The target is an HMA domain-containing protein: MQNTLNLSVTGMHCGSCVRRVTTALEAVPGVQVQSVEVGLAHVAFDPDKATPQEIAASINRIGFQASIQ

The starting antibody Fv, numbered sequentially along each chain: VH: EVQLQQSGAELVRAGSSVKMSCKASGYTFTLFSINWVKQRPGQGLEWIGYIRPIDDITKYNEKFKGKTTLTVDKSSSTAYMQLRSLTSEDSAVYFCARYLPGTKTLSFGYWGQGTTLTVSS VL: DISMTQGTSSLSARLGDRVTISCRASQDIDGILNWYQQKPDGTVSLLIYYADKLRSGVPSRFSGSGSGTDYSLTISTLEQEDIATYFCQQTESVTFTFGGGTKLEIK

Folding the sequences together gives this model.
């Protein structure tokens, strides 16, 4: 069973930021990245493997600020 | 299939404003920004800006600030670009475009057919 | 802003030729470079992303290469349908910028 999550991400200003955020999200077990743009990430996730808070934390750990929408 | 359908050609007088549209279909409109690109006749492409439909956040090329206003109507899955104080320099084809997912590079994978704007004196 | 320079605005080649189109960025863009094709009817399509990744459905005669500031697009065997204008674009930094385009013609 998969849920979806939209995250607003501050501090992203470039294409390399998009790559870094995408890579961080792909590393979270149970997360499938649907899209990442400047300031916005959309994922699907398995709630048995990841929580919205853990997903946001993966982005924050690399130096951005993610907010669950 | 993802489609971006743009409004028809415009012939307008210098000094006036114009608003053109880009109707999106085949995907969830709020998941992707709409980018706008200008092409003057026989010339290259210039990025104008983008708008994020989920929260209306915009980013503009500094060259187009003051000239351009980007908006969306989420209920109709349509993006709009308004150009004000038109001059002959604004005569061009204007494209809307959307990112190709999964590239990690913000690549414009889907393009509208373009709207031709002719500004007359 | 990062400026993108395509050194040749027009290039003539024969069918079957190997064609290479260059693109230079004013600063390192870390391979975050796209190539677009604009057909004579005005239609624009993405060919290559991330410098060397072919978009699904693009013929294998197209390839991209480069890193840092210097990039190129190669058509290994030019076909009639490849007559178009080719644009590079960086998306490393907002403001996104395109090269001036290279118009490819048959001679």

All structures and binding effects described here are computed predictions, not measurements.

Step 1 substitutes D to M at position 55 of VH and E to G at position 92 of VL. The pair is predicted to be harmless but no better, so the starting design stays. Neither residue at VH 55 holds a steady contact. VL E92 hydrogen-bonds to target G15 and S16, whereas glycine keeps only a backbone bond to S16. VH gains packing on target V38 and L40 and loses some on R19, S35 and H42, so the shifts may cancel.

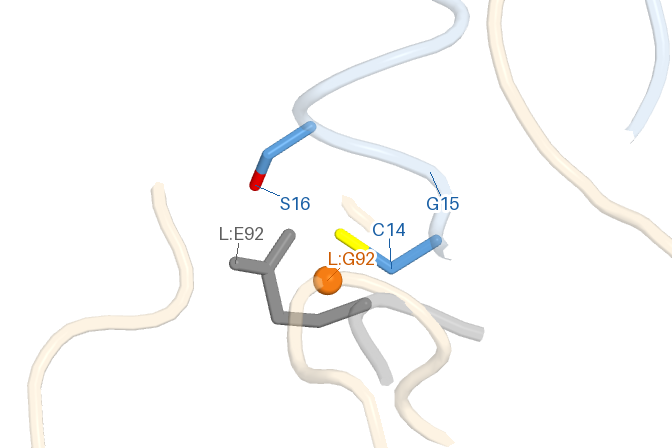
E to G at VL position 92, with the old side chain gray, the new residue orange and target C14, G15 and S16 blue. Throughout, dashed lines are the polar contacts of just the one model drawn; the description keeps to bonds found in a majority of the models.

Step 2, I to R at position 54 of VH, is predicted to be helpful and is carried forward. Isoleucine rests against target L40, and arginine keeps that contact while also reaching target N6. Its extra reach across the strands may explain the gain in this setting.

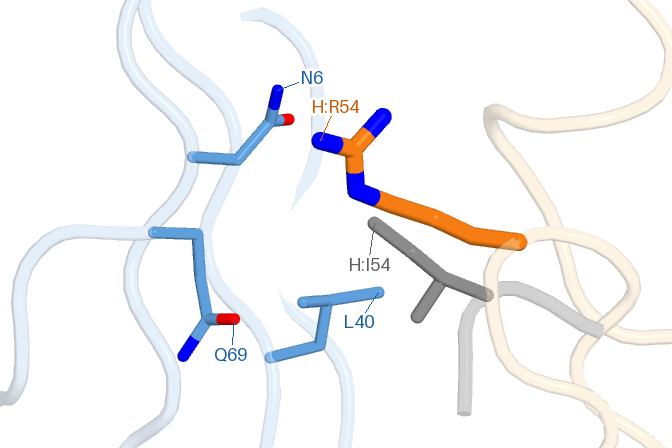
I to R at VH position 54, with target N6, L40 and Q69.

Step 3 combines R to Y at position 52 of VH with S to L at position 93 of VL, and computed binding falls sharply. VH R52 hydrogen-bonds to the backbone of target V38 and lies against L40, while VL S93 has no lasting contact. The variant cannot be placed reliably and is dropped. Losing the arginine's bond is a plausible cause, though neither substitution is tested alone.

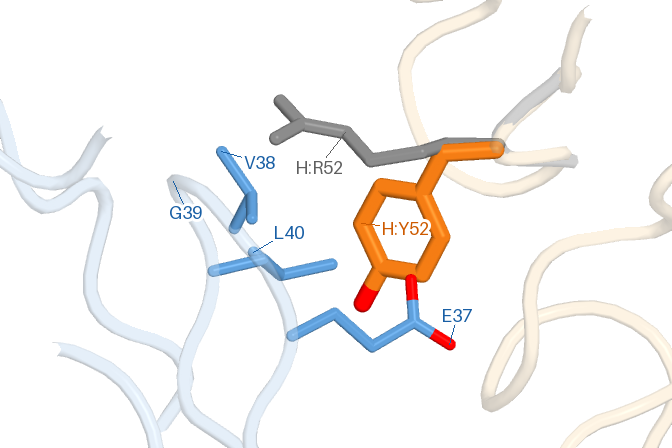
R to Y at VH position 52, overlaid beside target E37, V38, G39 and L40.

Step 4 makes two VL substitutions, Y to W at position 50 and S to N at position 93. Together they are predicted to stabilize the complex, and both are kept. Tryptophan gives up tyrosine's hydrogen bond to target R19 but still packs against it, and VL 93 remains without a steady partner. A broader ring may suit the arginine's flat, charged end, but the credit belongs to the pair.

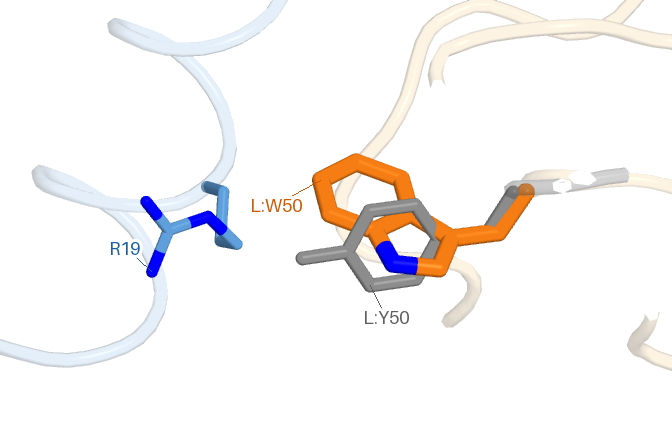
Y to W at VL position 50, with target R19.

Step 5, Y to M at position 50 and Y to K at position 99, both in VH, is predicted to be very damaging and is discarded. VH Y50 only grazes target V38, while VH Y99 packs against target E37. No dependable arrangement emerges for the variant. Flexible chains may fail to replace the support of one or both rings.

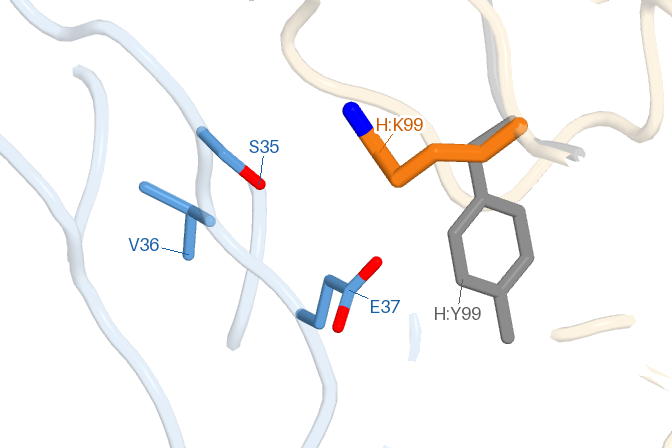
Y to K at VH position 99, with target S35, V36 and E37.

Step 6 substitutes S to N at position 33 and K to N at position 104 of VH. This is predicted to destabilize the complex severely, and neither is kept. VH S33 hydrogen-bonds to target E37 through both backbone and side chain. VH K104 lies along target helix residues R19 and T22 and forms a salt bridge with E26. Either site could account for the drop, as the new contacts are too uncertain to read.

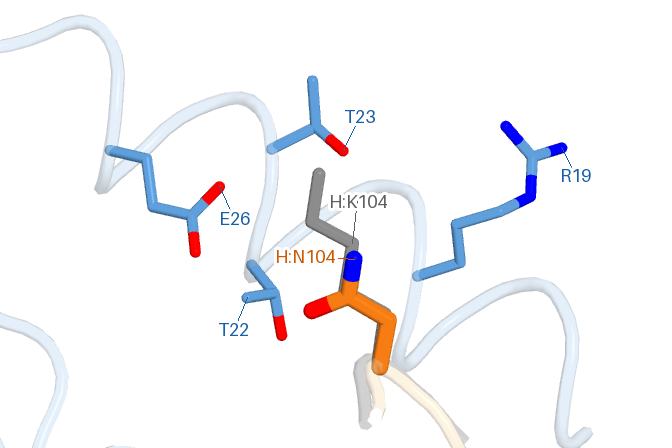
K to N at VH position 104, overlaid beside target R19, T22, T23 and E26.

In step 7, VH takes L to W at position 31 and P to V at position 101. Computed binding goes down, so both are set aside. Tryptophan preserves leucine's backbone bond to target S35 and its packing on H42, adding T4 and Q34, while valine just brushes target Q34. Elsewhere, target R19 trades packing with VH K104 for VL I32 and sits near the positive VL K53. That repulsion might outweigh the added contacts.

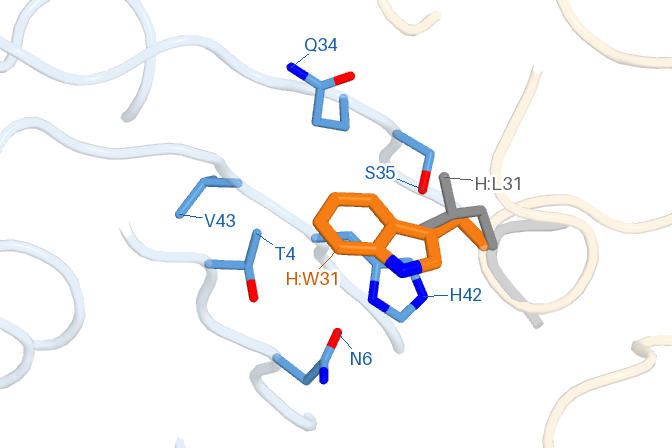
L to W at VH position 31, with target T4, Q34, S35 and H42.

Step 8, T to D at position 91 of VL, is predicted to be very harmful and is rejected. Threonine makes a backbone-to-backbone hydrogen bond with target G15, and the variant finds no convincing fit. Aspartate could in principle make the same bond, which suggests the trouble is a charged side chain so close to the interface.

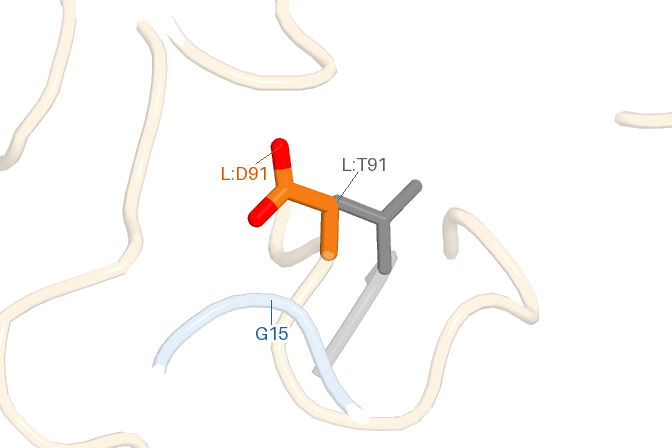
T to D at VL position 91, with target G15.

With step 9, S to T at position 33 of VH, computed binding drops steeply, and serine stays. Its hydrogen bonds to target E37 cannot be assessed in the variant, whose placement is unreliable. Since threonine retains a hydroxyl, the likely reading is that this site has no room for an added methyl group.

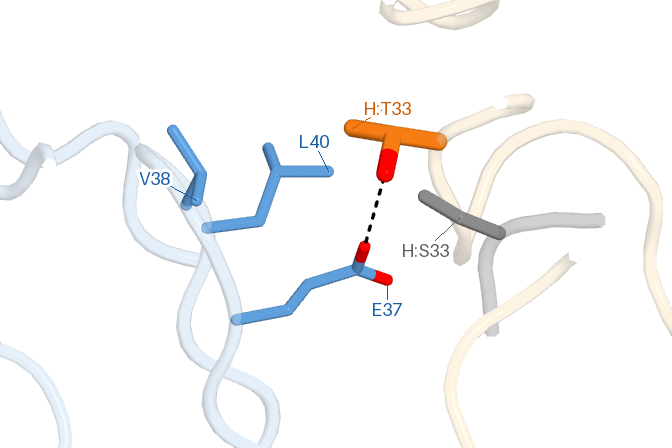
S to T at VH position 33, with target E37, V38 and L40.

Step 10 pairs F to W at position 32 of VH with E to T at position 92 of VL. It is predicted to be highly damaging and goes no further. VH F32 rests on target S35, and VL E92 bonds to the backbone of target G15 and S16. The larger ring or the branched threonine could disturb these contacts, but there is no trustworthy structure to distinguish them.

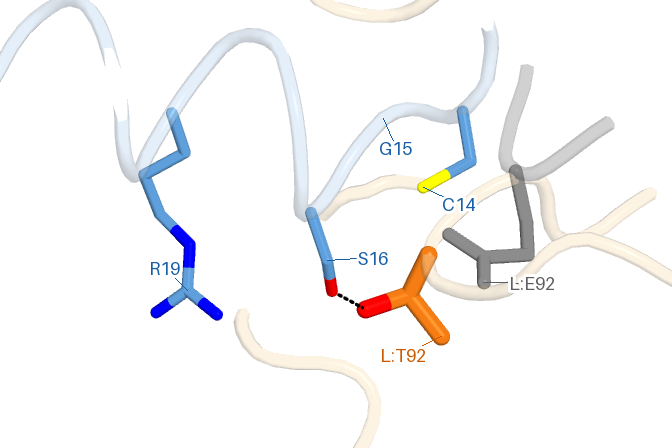
E to T at VL position 92, with target C14, G15, S16 and R19.

Step 11, T to S at position 103 of VH, is predicted to be advantageous and joins the best design so far. Threonine has no steady contact, whereas serine hydrogen-bonds to target E26. VH G102 gains a backbone bond with target Q34, and VL D30 and I32 settle against target S16 and R19, respectively. VH K104 loses its helix packing and its salt bridge to target E26. Removing the methyl appears to let CDR-H3 reseat in a way that more than repays those losses.

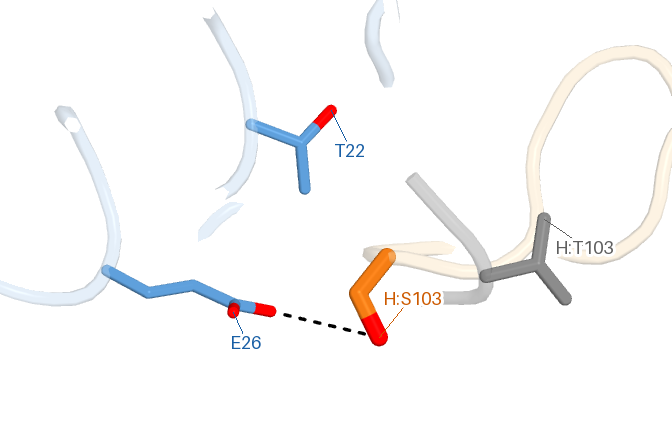
T to S at VH position 103, overlaid beside target T22 and E26.

Step 12, D to S at position 30 of VL, is predicted to be tolerated without benefit, so aspartate remains. Packing against target S16 fades to a light touch, suggesting that neither this contact nor the charge matters much here.

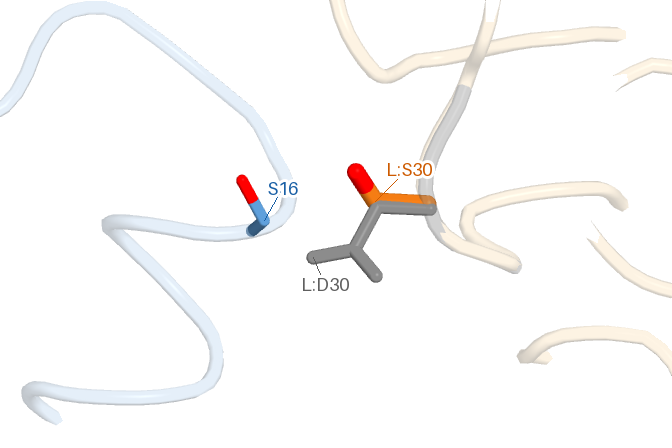
D to S at VL position 30, with target S16.

Step 13 brings F to I at position 32 of VH and T to I at position 91 of VL. The pair is predicted to be harmful and is not adopted. VH 32 still packs against target S35, and VL 91 keeps its backbone bond to target G15. Only the packing of VL D30 on target S16 disappears, so the contacts leave the decline largely unexplained.

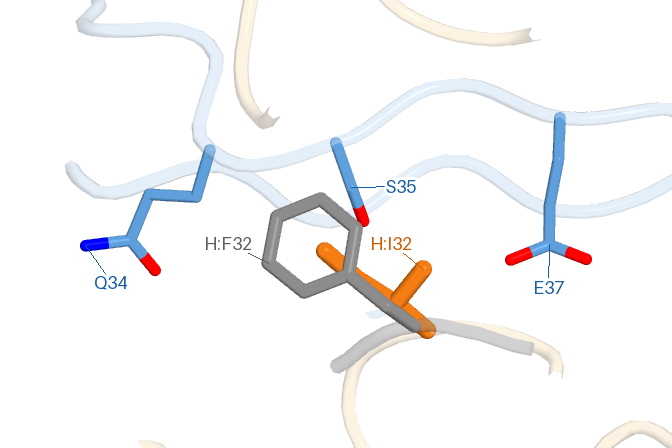
F to I at VH position 32, with target Q34, S35 and E37.

Step 14, F to E at position 32 of VH, is predicted to destabilize the complex greatly, and phenylalanine is retained. The ring's packing on target S35 gives way to a negative charge near target E37. Repulsion between the two acids probably compounds the lost packing.

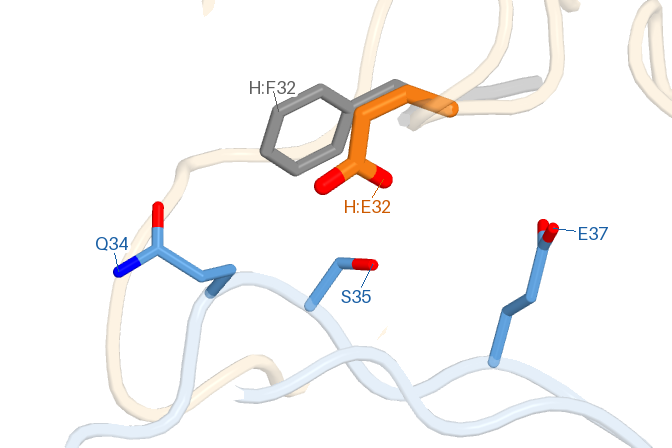
F to E at VH position 32, with target Q34, S35 and E37.

Step 15 substitutes L to R at position 106 of VH, and computed binding goes far down. Leucine, which stays, makes a nonpolar contact with target V18, while the variant's position is uncertain. A long, charged side chain is presumably hard to accommodate against that valine.

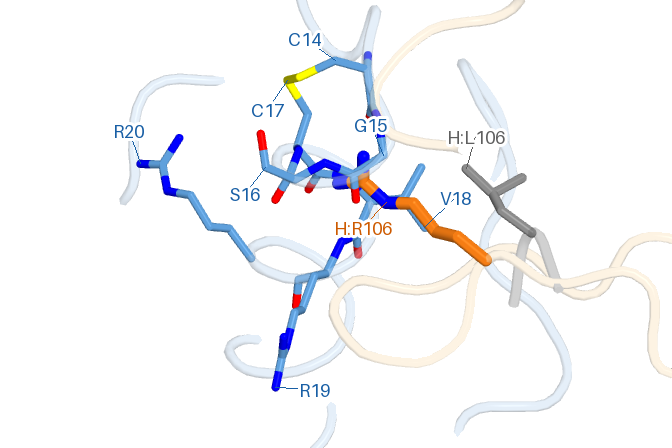
L to R at VH position 106, overlaid beside target C14 through R20.

Step 16, T to I at position 30 of VH, is predicted to be harmless, leaving the best design so far unchanged. Both residues merely skim target H42. VH R54 gains a hydrogen bond and packing with that histidine, to no evident advantage.

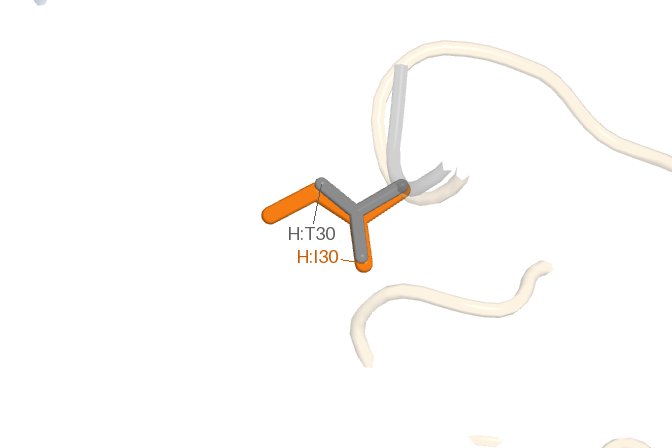
T to I at VH position 30, with no target residue near enough to draw.

Step 17 makes two VH substitutions, R to I at position 54 and D to G at position 56. Computed binding goes up, and both are kept. VH R54 by now packs against target N6 and Q69, whereas the restored isoleucine only grazes N6, L40 and H42. VH 56 has no steady contact either way. The contacts do not explain the gain. Glycine may relax CDR-H2 and change what suits position 54, but its effect is not isolated.

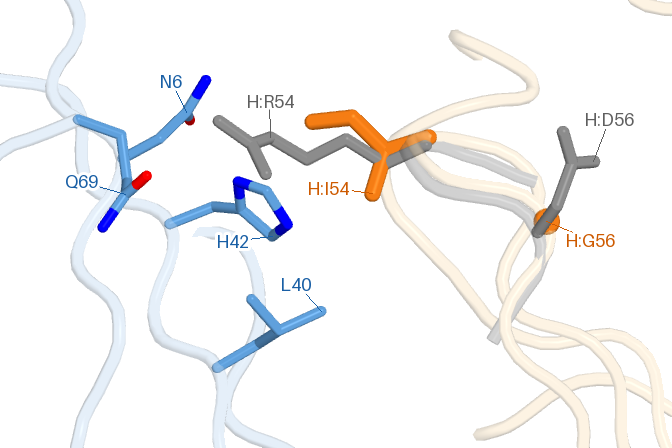
R to I at VH position 54 and D to G at VH position 56, with target N6, L40, H42 and Q69.

The best design overall comes from step 17: VH: EVQLQQSGAELVRAGSSVKMSCKASGYTFTLFSINWVKQRPGQGLEWIGYIRPIDGITKYNEKFKGKTTLTVDKSSSTAYMQLRSLTSEDSAVYFCARYLPGSKTLSFGYWGQGTTLTVSS VL: DISMTQGTSSLSARLGDRVTISCRASQDIDGILNWYQQKPDGTVSLLIYWADKLRSGVPSRFSGSGSGTDYSLTISTLEQEDIATYFCQQTENVTFTFGGGTKLEIK

It is predicted to bind far better than the start, with a confidently modelled interface. It carries D to G at position 56 and T to S at position 103 in VH, plus Y to W at position 50 and S to N at position 93 in VL.

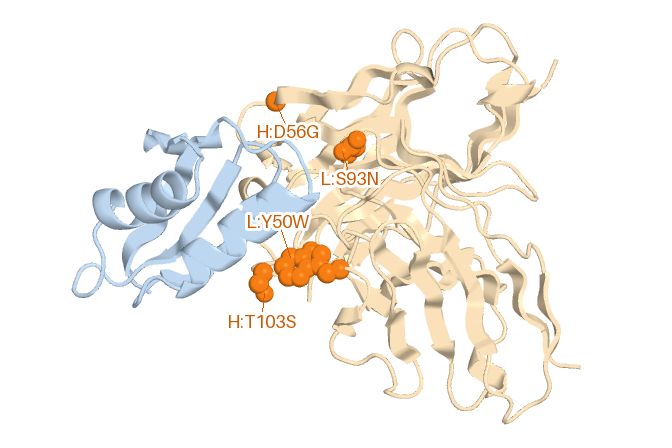
The final complex, with the target pale blue, the binder pale orange and side chains that differ from the start as orange spheres.

The predictions favor a binder that holds both the target's Q34 to E37 strand and the helix beginning at G15. Along the strand, they favor a small hydroxyl at VH 33 for target E37, aromatic rings at VH 32 and 99, and backbone bonds from VH L31 and G102. VH T105 adds contacts with target S35 and V36, and VH R52 lies against target L40. Along the helix, they favor serine at VH 103 for target E26, a nonpolar residue at VH 106 for target V18, and an aromatic face at VL 50 for target R19. VL I32 and the backbones of VL 91 and 92 hold the helix's start.

They disfavor acids at VH 32 and VL 91, arginine at VH 106, and even slight extra bulk at VH 33. VH R52 and Y99 are best left alone, although that evidence comes from paired substitutions. Position 30 of either chain appears more forgiving.